# Shaping a minibinder for a MarR family regulator

The target is a MarR family transcriptional regulator.

Target sequence: MTQTNLESDDVDHFVAQRRRESPDIDAEPMLIFGRINRIAARMAPHMEGLFAGHGLERGEFDVLATLQRSGPPYTLSPTELYTSLMISSGGLTHRLKQLEKAGLIRRVPSPADGRSILVQMTEQGYARTRQAFAEDMGLEMKWLQTLQPDERKALAALLRRLYAAMPVYPGNAPPG

Starting binder: MIRKLIKAFKDAIDKNSDYGLTPAEKELLMIEVMEEHFREHPPKNAEELDAQFEAYDEVFDLFMD

Co-folded model of the target and the binder:
């Protein structure tokens, strides 16, 4: 009976309940998406604590990480940031205000003509982002130790296929 | 400047009010209005730049609930 604790989690339990209640409805998706959702929810407080240790809210780190990933000179327009972050709740402008106040970004005119707004990561912003990212990757790698390297590769490939097959939700109204 | 920005944002929202706007859609409209205003009124120096972003931030605060 001890084997059931290691081979059965709450998602298995809920699937069993659903199969008894509605045997005509295929509950297989719960085994996959139920676990994806629970893993993300379990990760969230760990990530919040990690970023808070670097003086960052999660959304602030997301802005900095987006700038860092764009490569030198780590500069994007507000519209480029908005699009890249796929912000569902709003709040980009508030994050930019807070990040600039903290000296981690600056909002500057484009050097080409002075007519475009650019958001540029500062040297302090780069260093903080790199430190937080490295710590995050270290923590996440510890969690991945339960999987063999070939299992991690296989999981990444399966998640890529699943993600590619899911359409982006178009929203309630067309863009203006 | 602030009154002009408020009018521009209100006009953009009114054009789209028939559908109702999510907070994210509203923010995108505000960003687009800000970028257009900046293009039309490029700041001449660092003091003007700071004043413009302070005005944009103030207007954003007025329209984001």
């Amino acid at each position: 009976m001890t084997q059931t604790n290691l081979e059965s989690d709450d998602v298995d339990h809920f699937v069993a309940q659903r199969r008894r209640e509605s045997p005509d409805i295929d509950a297989e998706p719960m085994l996959i998406f139920g676990r994806i959702n629970r893993i993300a929810a379990r990760m969230a407080p760990h990530m919040e604590g990690l970023f808070a240790g670097h003086g960052l809210e999660r959304g602030e780190f997301d802005v900095l990480a987006t700038l860092q990933r764009s490569g030198p000179p780590y500069t994007l327009s507000p519209t480029e940031l908005y699009t890249s972050l796929m912000i569902s709740s709003g709040g980009l402008t508030h994050r930019l205000k807070q990040l600039e106040k903290a000296g981690l970004i600056r909002r500057v005119p484009s050097p080409a003509d002075g007519r475009s707004i650019l958001v540029q990561m500062t040297e302090q912003g780069y260093a903080r982002t790199r430190q937080a990212f490295a710590e995050d990757m270290g923590l996440e790698m510890k969690w991945l130790q339960t999987l063999q390297p070939d299992e991690r590769k296989a999981l990444a490939a399966l998640l890529r296929r699943l993600y590619a097959a899911m359409p982006v939700y178009p929203g309630n109204a067309p863009p203006g | 400047m602030i009154r002009k920005l408020i009018k521009a944002f209100k006009d953009a929202i009114d054009k789209n009010s028939d559908y109702g706007l999510t907070p994210a859609e509203k923010e995108l409209l505000m960003i687009e209005v800000m970028e257009e205003h900046f293009r039309e009124h490029p700041p001449k120096n660092a003091e003007e730049l700071d004043a413009q972003f302070e005005a944009y931030d103030e207007v954003f605060d007025l329209f984001m609930d």

Every structure and binding outcome here is a computed prediction, with no laboratory measurement behind it.

## Helices 2 and 3 and their connecting loop

The first variant carries binder mutations P42->A and Y56->F. P42, in a loop, rests against target R115, while Y56 on helix 3 has no stable target contact. Relative to the starting design, our baseline, is this a gain, a loss or neutral for binding?

Prediction: A large loss. No reliable bound structure emerges. Proline may hold the loop in shape beside target R115, though removing the Y56 hydroxyl could also matter.

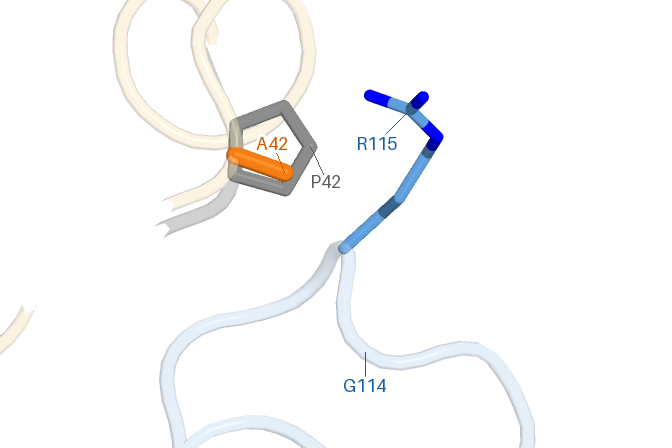
P42->A near target G114 and R115, with the old side chain gray, the new one orange and target residues blue. Here and below, any dashes link polar atoms that lie close in one sampled model; the discussion ignores those that don't recur across predictions.

Next come I31->M, E35->K and L49->M. On helix 2, I31 packs against target P78, Y82 and T93, and E35 hydrogen-bonds to the side chain and backbone of target T79. L49 on helix 3 meets target P109. Can this variant out-bind the baseline?

Prediction: No, it falls far short. Its placement on the target is uncertain. Lysine cannot accept hydrogen bonds as glutamate does, and flexible methionines may pack less snugly.

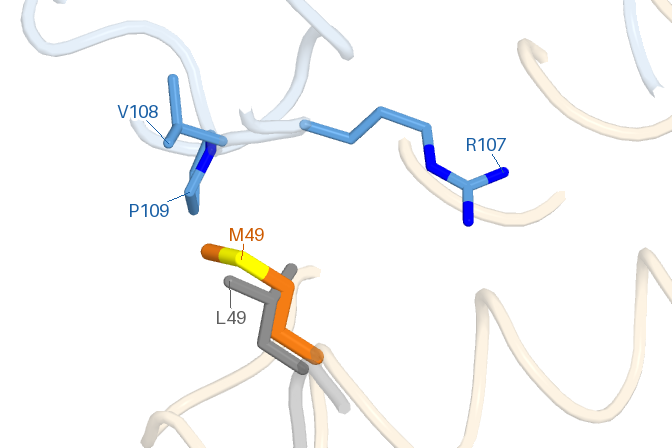
L49->M, overlaid on the earlier pose, beside target R107, V108 and P109.

Consider M30->F with F60->Y. M30 on helix 2 makes no lasting target contact, and F60 on helix 3 lies against target T93. Is binding stronger or weaker?

Prediction: Stronger. F30 now packs on target T93, and Y60 reaches both T93 and H94. Binder E27 picks up target Y82, while binder I31 lets go of T93. The rings probably cover this target helix more fully, though their contributions cannot be separated. Both mutations enter the baseline.

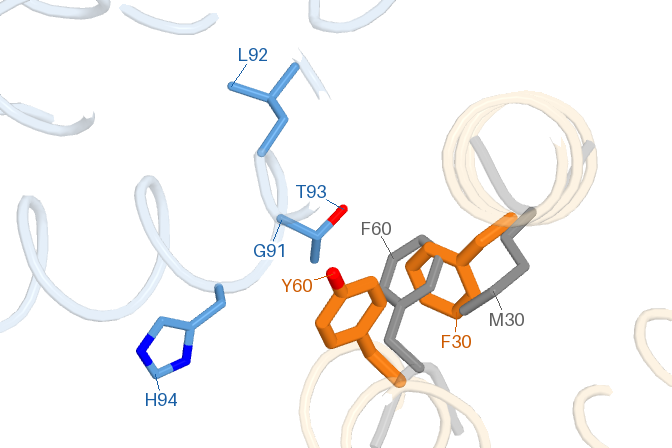
F60->Y and M30->F beside target G91, L92, T93 and H94.

## The surface from target R107 to I117

Take L28->V and F38->L, both on helix 2. L28 touches target Y82 and P175, and F38 spreads across target P109, R115, S116 and I117. Gain, loss or neutral?

Prediction: A large loss. The complex cannot be modelled with confidence. Both replacements stay hydrophobic but are smaller, so they may leave gaps.

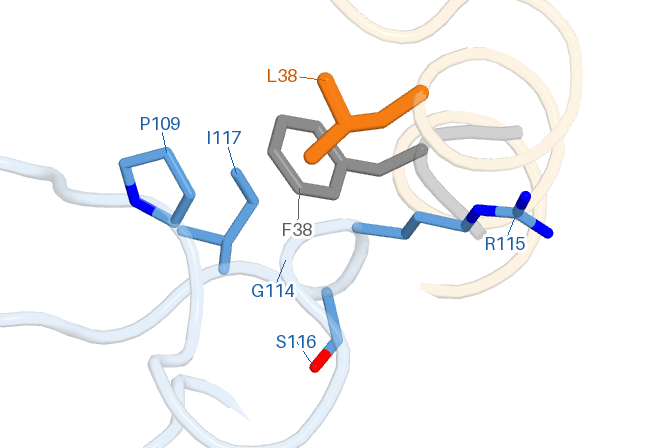
F38->L among target P109, G114, R115, S116 and I117.

Now combine F30->Y, R39->Y and F53->L. F30 sits on target T93, the backbone of R39 hydrogen-bonds to target R115, and F53 on helix 3 packs against target R107 and I117. Can this variant beat the baseline?

Prediction: No, it trails by a wide margin. No dependable pose is found. Leucine may cover less of the target than the F53 ring, but either new tyrosine could also fit poorly.

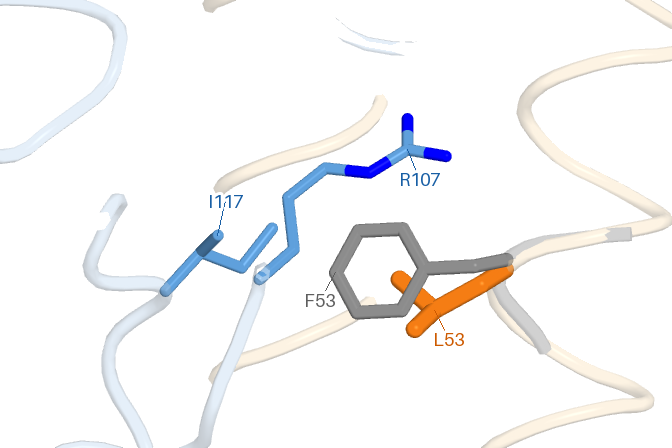
F53->L, overlaid on the earlier pose, beside target R107 and I117.

Another variant carries R39->I, F53->Y and Y60->L. R39 and F53 start with the contacts just described, and Y60 lies over target T93 and H94. Stronger or weaker?

Prediction: Much weaker. The bound arrangement is unresolved. Position 53 keeps a ring but must accommodate a hydroxyl, position 60 loses its ring, and isoleucine suits a helix less well than arginine. Any of these could contribute.

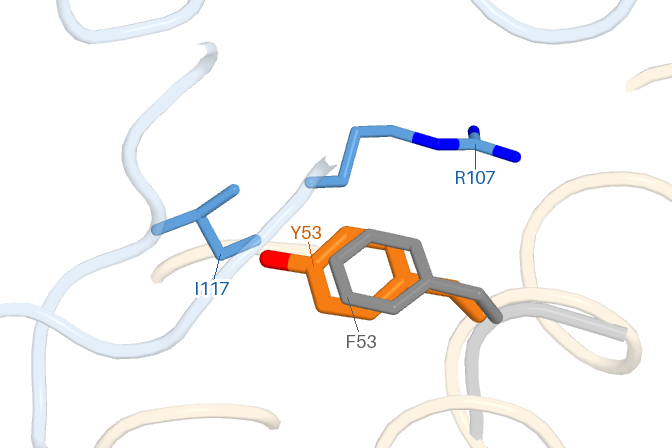
F53->Y, overlaid on the earlier pose, with target R107 and I117.

## Helix 1 and the face near target Y82

Try A12->K on helix 1, with Y19->E and G20->D in the following loop. None of the original residues holds a steady target contact. How would you label the effect on binding: gain, loss or neutral?

Prediction: A gain. The new residues also stay clear of the target, so contacts do not explain it. Charged surface side chains might favor the binder's fold or its overall electrostatics. All three join the baseline.

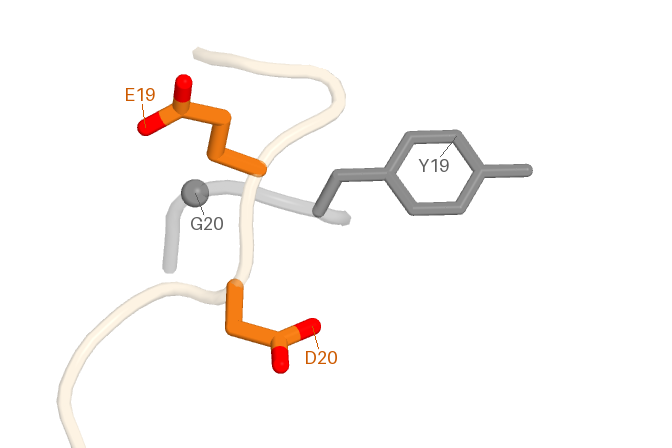
Y19->E and G20->D, with no target residue close enough to draw.

The next pair is E27->A and D61->L. E27 on helix 2 packs against target Y82, G90, G91 and L92, and hydrogen-bonds to the backbone of target G91, L92 and T93 and to the T93 side chain. D61 on helix 3 forms a salt bridge with target K97. Can this variant bind better than the baseline?

Prediction: No, it does far worse. It finds no convincing position on the target. E27 appears to cap the start of a target helix, where exposed backbone NH groups welcome a carboxylate. Alanine cannot do that, and leucine cannot form a salt bridge.

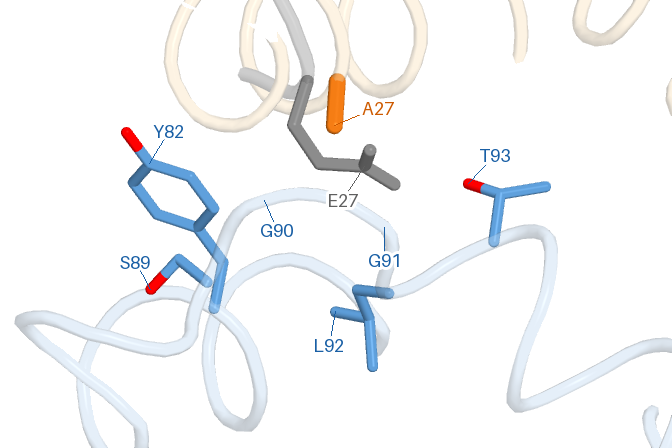
E27->A, overlaid on the earlier pose, facing target Y82 and S89 through T93.

Consider A24->G, L28->H and E35->Q, all on helix 2. The A24 backbone hydrogen-bonds to target Y82, and L28 packs on the same residue. E35 touches target P78 and bonds to T79. Which word fits, stronger or weaker?

Prediction: Weaker, by a lot. The model settles on no trustworthy complex. Glycine may loosen the helix, histidine makes a hydrophobic contact more polar, and glutamine removes the charge beside target T79.

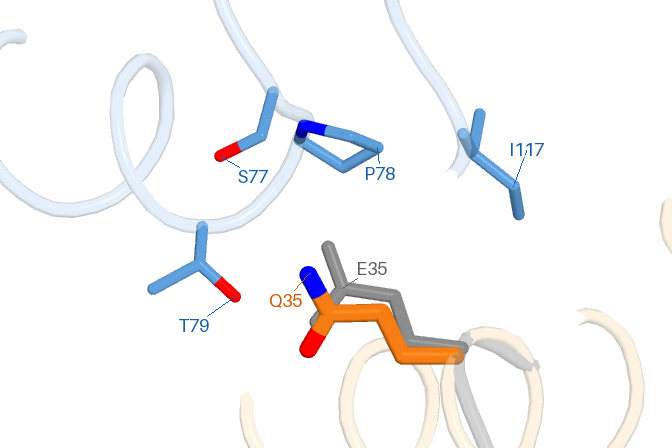
E35->Q, overlaid on the earlier pose, near target S77, P78, T79 and I117.

Here E27->A comes with L28->Y and P43->A. E27 bonds to target G91 through T93, L28 meets target Y82, and loop residue P43 only grazes target P109 and G114. Gain, loss or neutral?

Prediction: A large loss. Y28 packs on target Y82 and P175, and binder E25 also reaches P175, but neither new alanine holds a contact. The added packing probably cannot replace the hydrogen bonds of E27, although this variant does not isolate their effect.

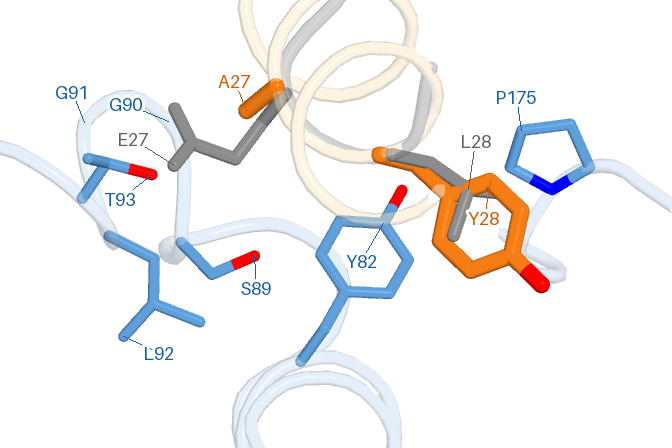
E27->A and L28->Y with target Y82, S89 through T93, and P175.

## The rim and center of the interface

Take E25->Q and L49->A. E25 on helix 2 just brushes target Y82, and L49 rests on target P109. Can this variant outperform the baseline?

Prediction: No, it falls well short. Q25 has no stable contact, and A49 lies against target T79 instead of P109. That change of partner suggests the binder shifts, perhaps because alanine is too small to fill the leucine's place.

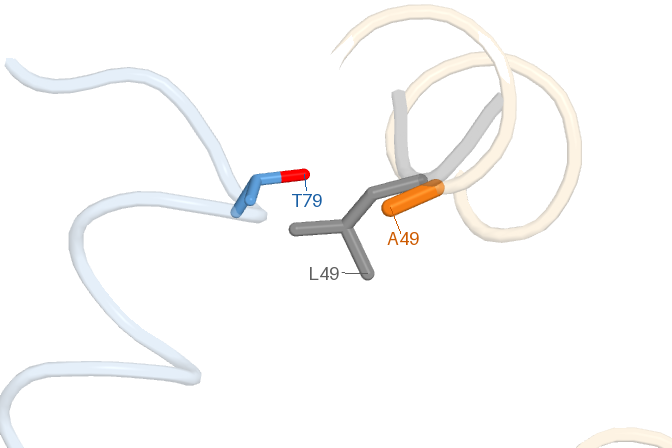
L49->A beside target T79, with the old binder overlaid on the new pose.

Now try E35->V and D57->E. E35 contacts target P78 and hydrogen-bonds to T79. D57 on helix 3 packs against target K97 and forms a salt bridge with R107. Is binding stronger or weaker?

Prediction: Far weaker. No clear binding mode appears. Valine's side chain cannot hydrogen-bond, and glutamate at 57 keeps the charge but may be too long for the site.

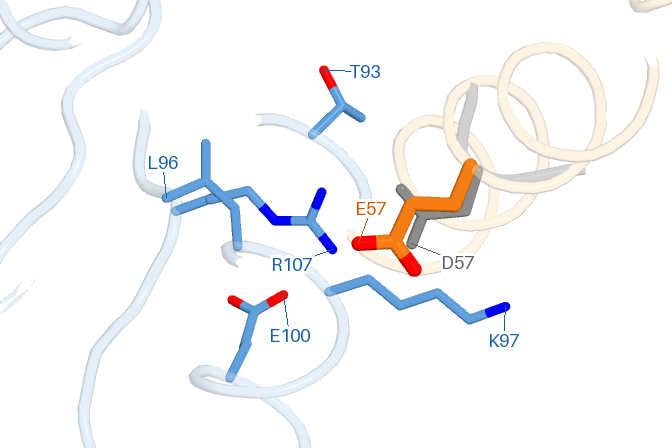
D57->E, overlaid on the earlier pose, among target T93, L96, K97, E100 and R107.

Combine E25->N, L28->F and P43->D. L28 packs on target Y82, which E25 touches lightly, and P43 skims target P109 and G114. Is this a gain, a loss or neutral?

Prediction: A large loss. None of the new residues keeps a steady target contact. Size alone seems an unlikely cause, since tyrosine at 28 does reach target Y82. Changes at 25 or in the loop may displace the binder.

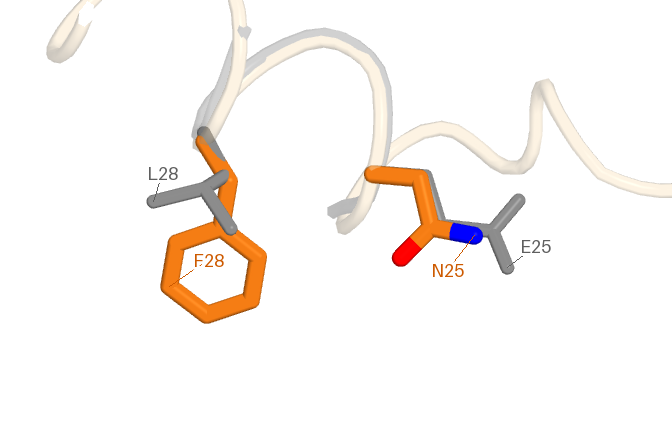
L28->F and E25->N, with the old binder overlaid on the new pose and no target residue near enough to draw.

Consider L28->A with F38->M. L28 leans on target Y82, and F38 covers target P109 and R115 through I117. Can this variant out-bind the baseline?

Prediction: No, it is far behind. Its docking is uncertain. As with L28->V and F38->L, position 28 shrinks while position 38 loses its ring, so reduced packing at either site is a plausible cause.

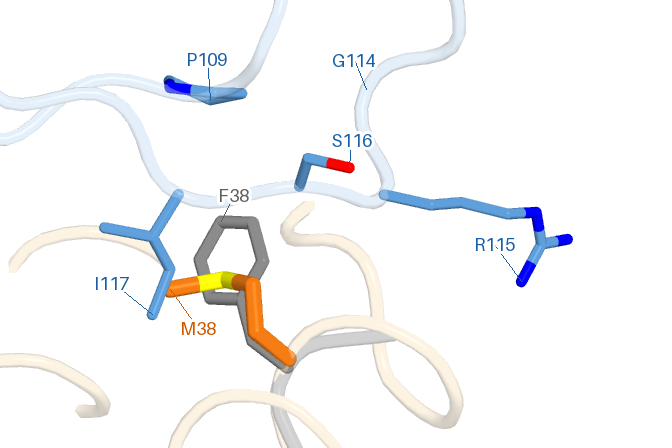
F38->M, overlaid on the earlier pose, beside target P109 and G114 through I117.

Take E27->D and R39->E. E27 hydrogen-bonds to target G91 through T93, and the R39 backbone bonds to target R115. Stronger or weaker?

Prediction: Much weaker. No credible bound pose results. Aspartate keeps the charge but may be too short to reach the target backbone. Any residue at 39 could in principle keep the backbone bond, so the contacts say little about that charge reversal.

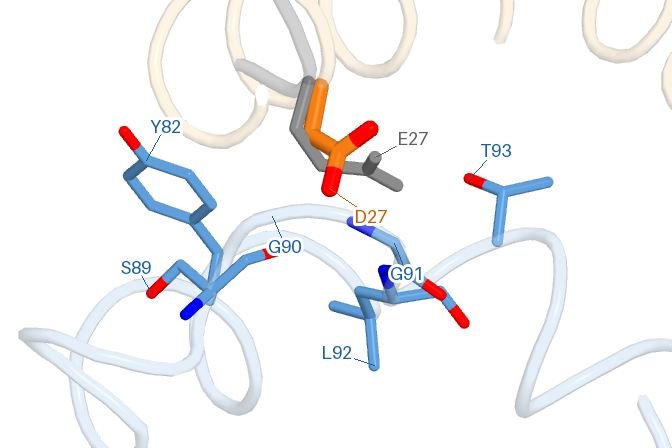
E27->D, overlaid on the earlier pose, facing target Y82 and S89 through T93.

## What the target wants

The best design carries A12->K, Y19->E, G20->D, M30->F and F60->Y. It is predicted to bind far better than the start, with a confidently modelled interface.

Final binder: MIRKLIKAFKDKIDKNSDEDLTPAEKELLFIEVMEEHFREHPPKNAEELDAQFEAYDEVYDLFMD

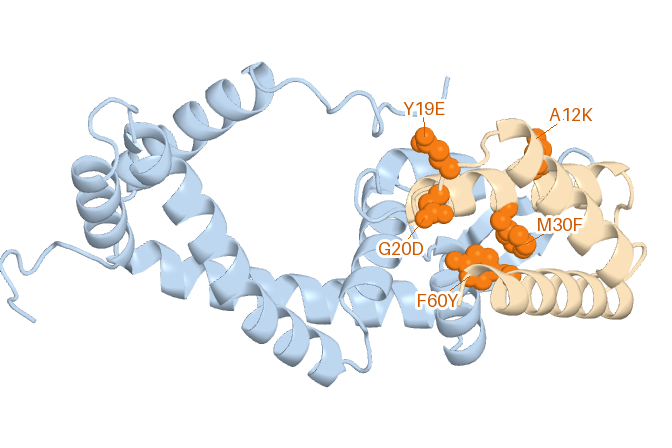
The final complex, with the target pale blue, the binder pale orange and the changed side chains as orange spheres.

The predictions favor acidic side chains at well-matched positions on binder helices 2 and 3: E27 at target G91 through T93, E35 at target T79, and D57 and D61 opposite target R107 and K97.

They also favor aromatic packing, with F30 and Y60 over target T93, F38 across target P109 through I117, and F53 against target R107 and I117. Binder L28, I31, M34 and L49 add hydrophobic contact with target Y82, P78, I117 and P109. The backbones of A24 and R39 supply hydrogen bonds, and P42 rests on target R115. Away from the target, charged residues at binder positions 12, 19 and 20 are favored as a group.

The predictions argue against removing or resizing the interface acids, trading the rings for aliphatic side chains, and replacing L28, R39, L49 or the loop prolines P42 and P43. Every variant changes several residues, so these cautions apply to the combinations tried and are less certain for any one position.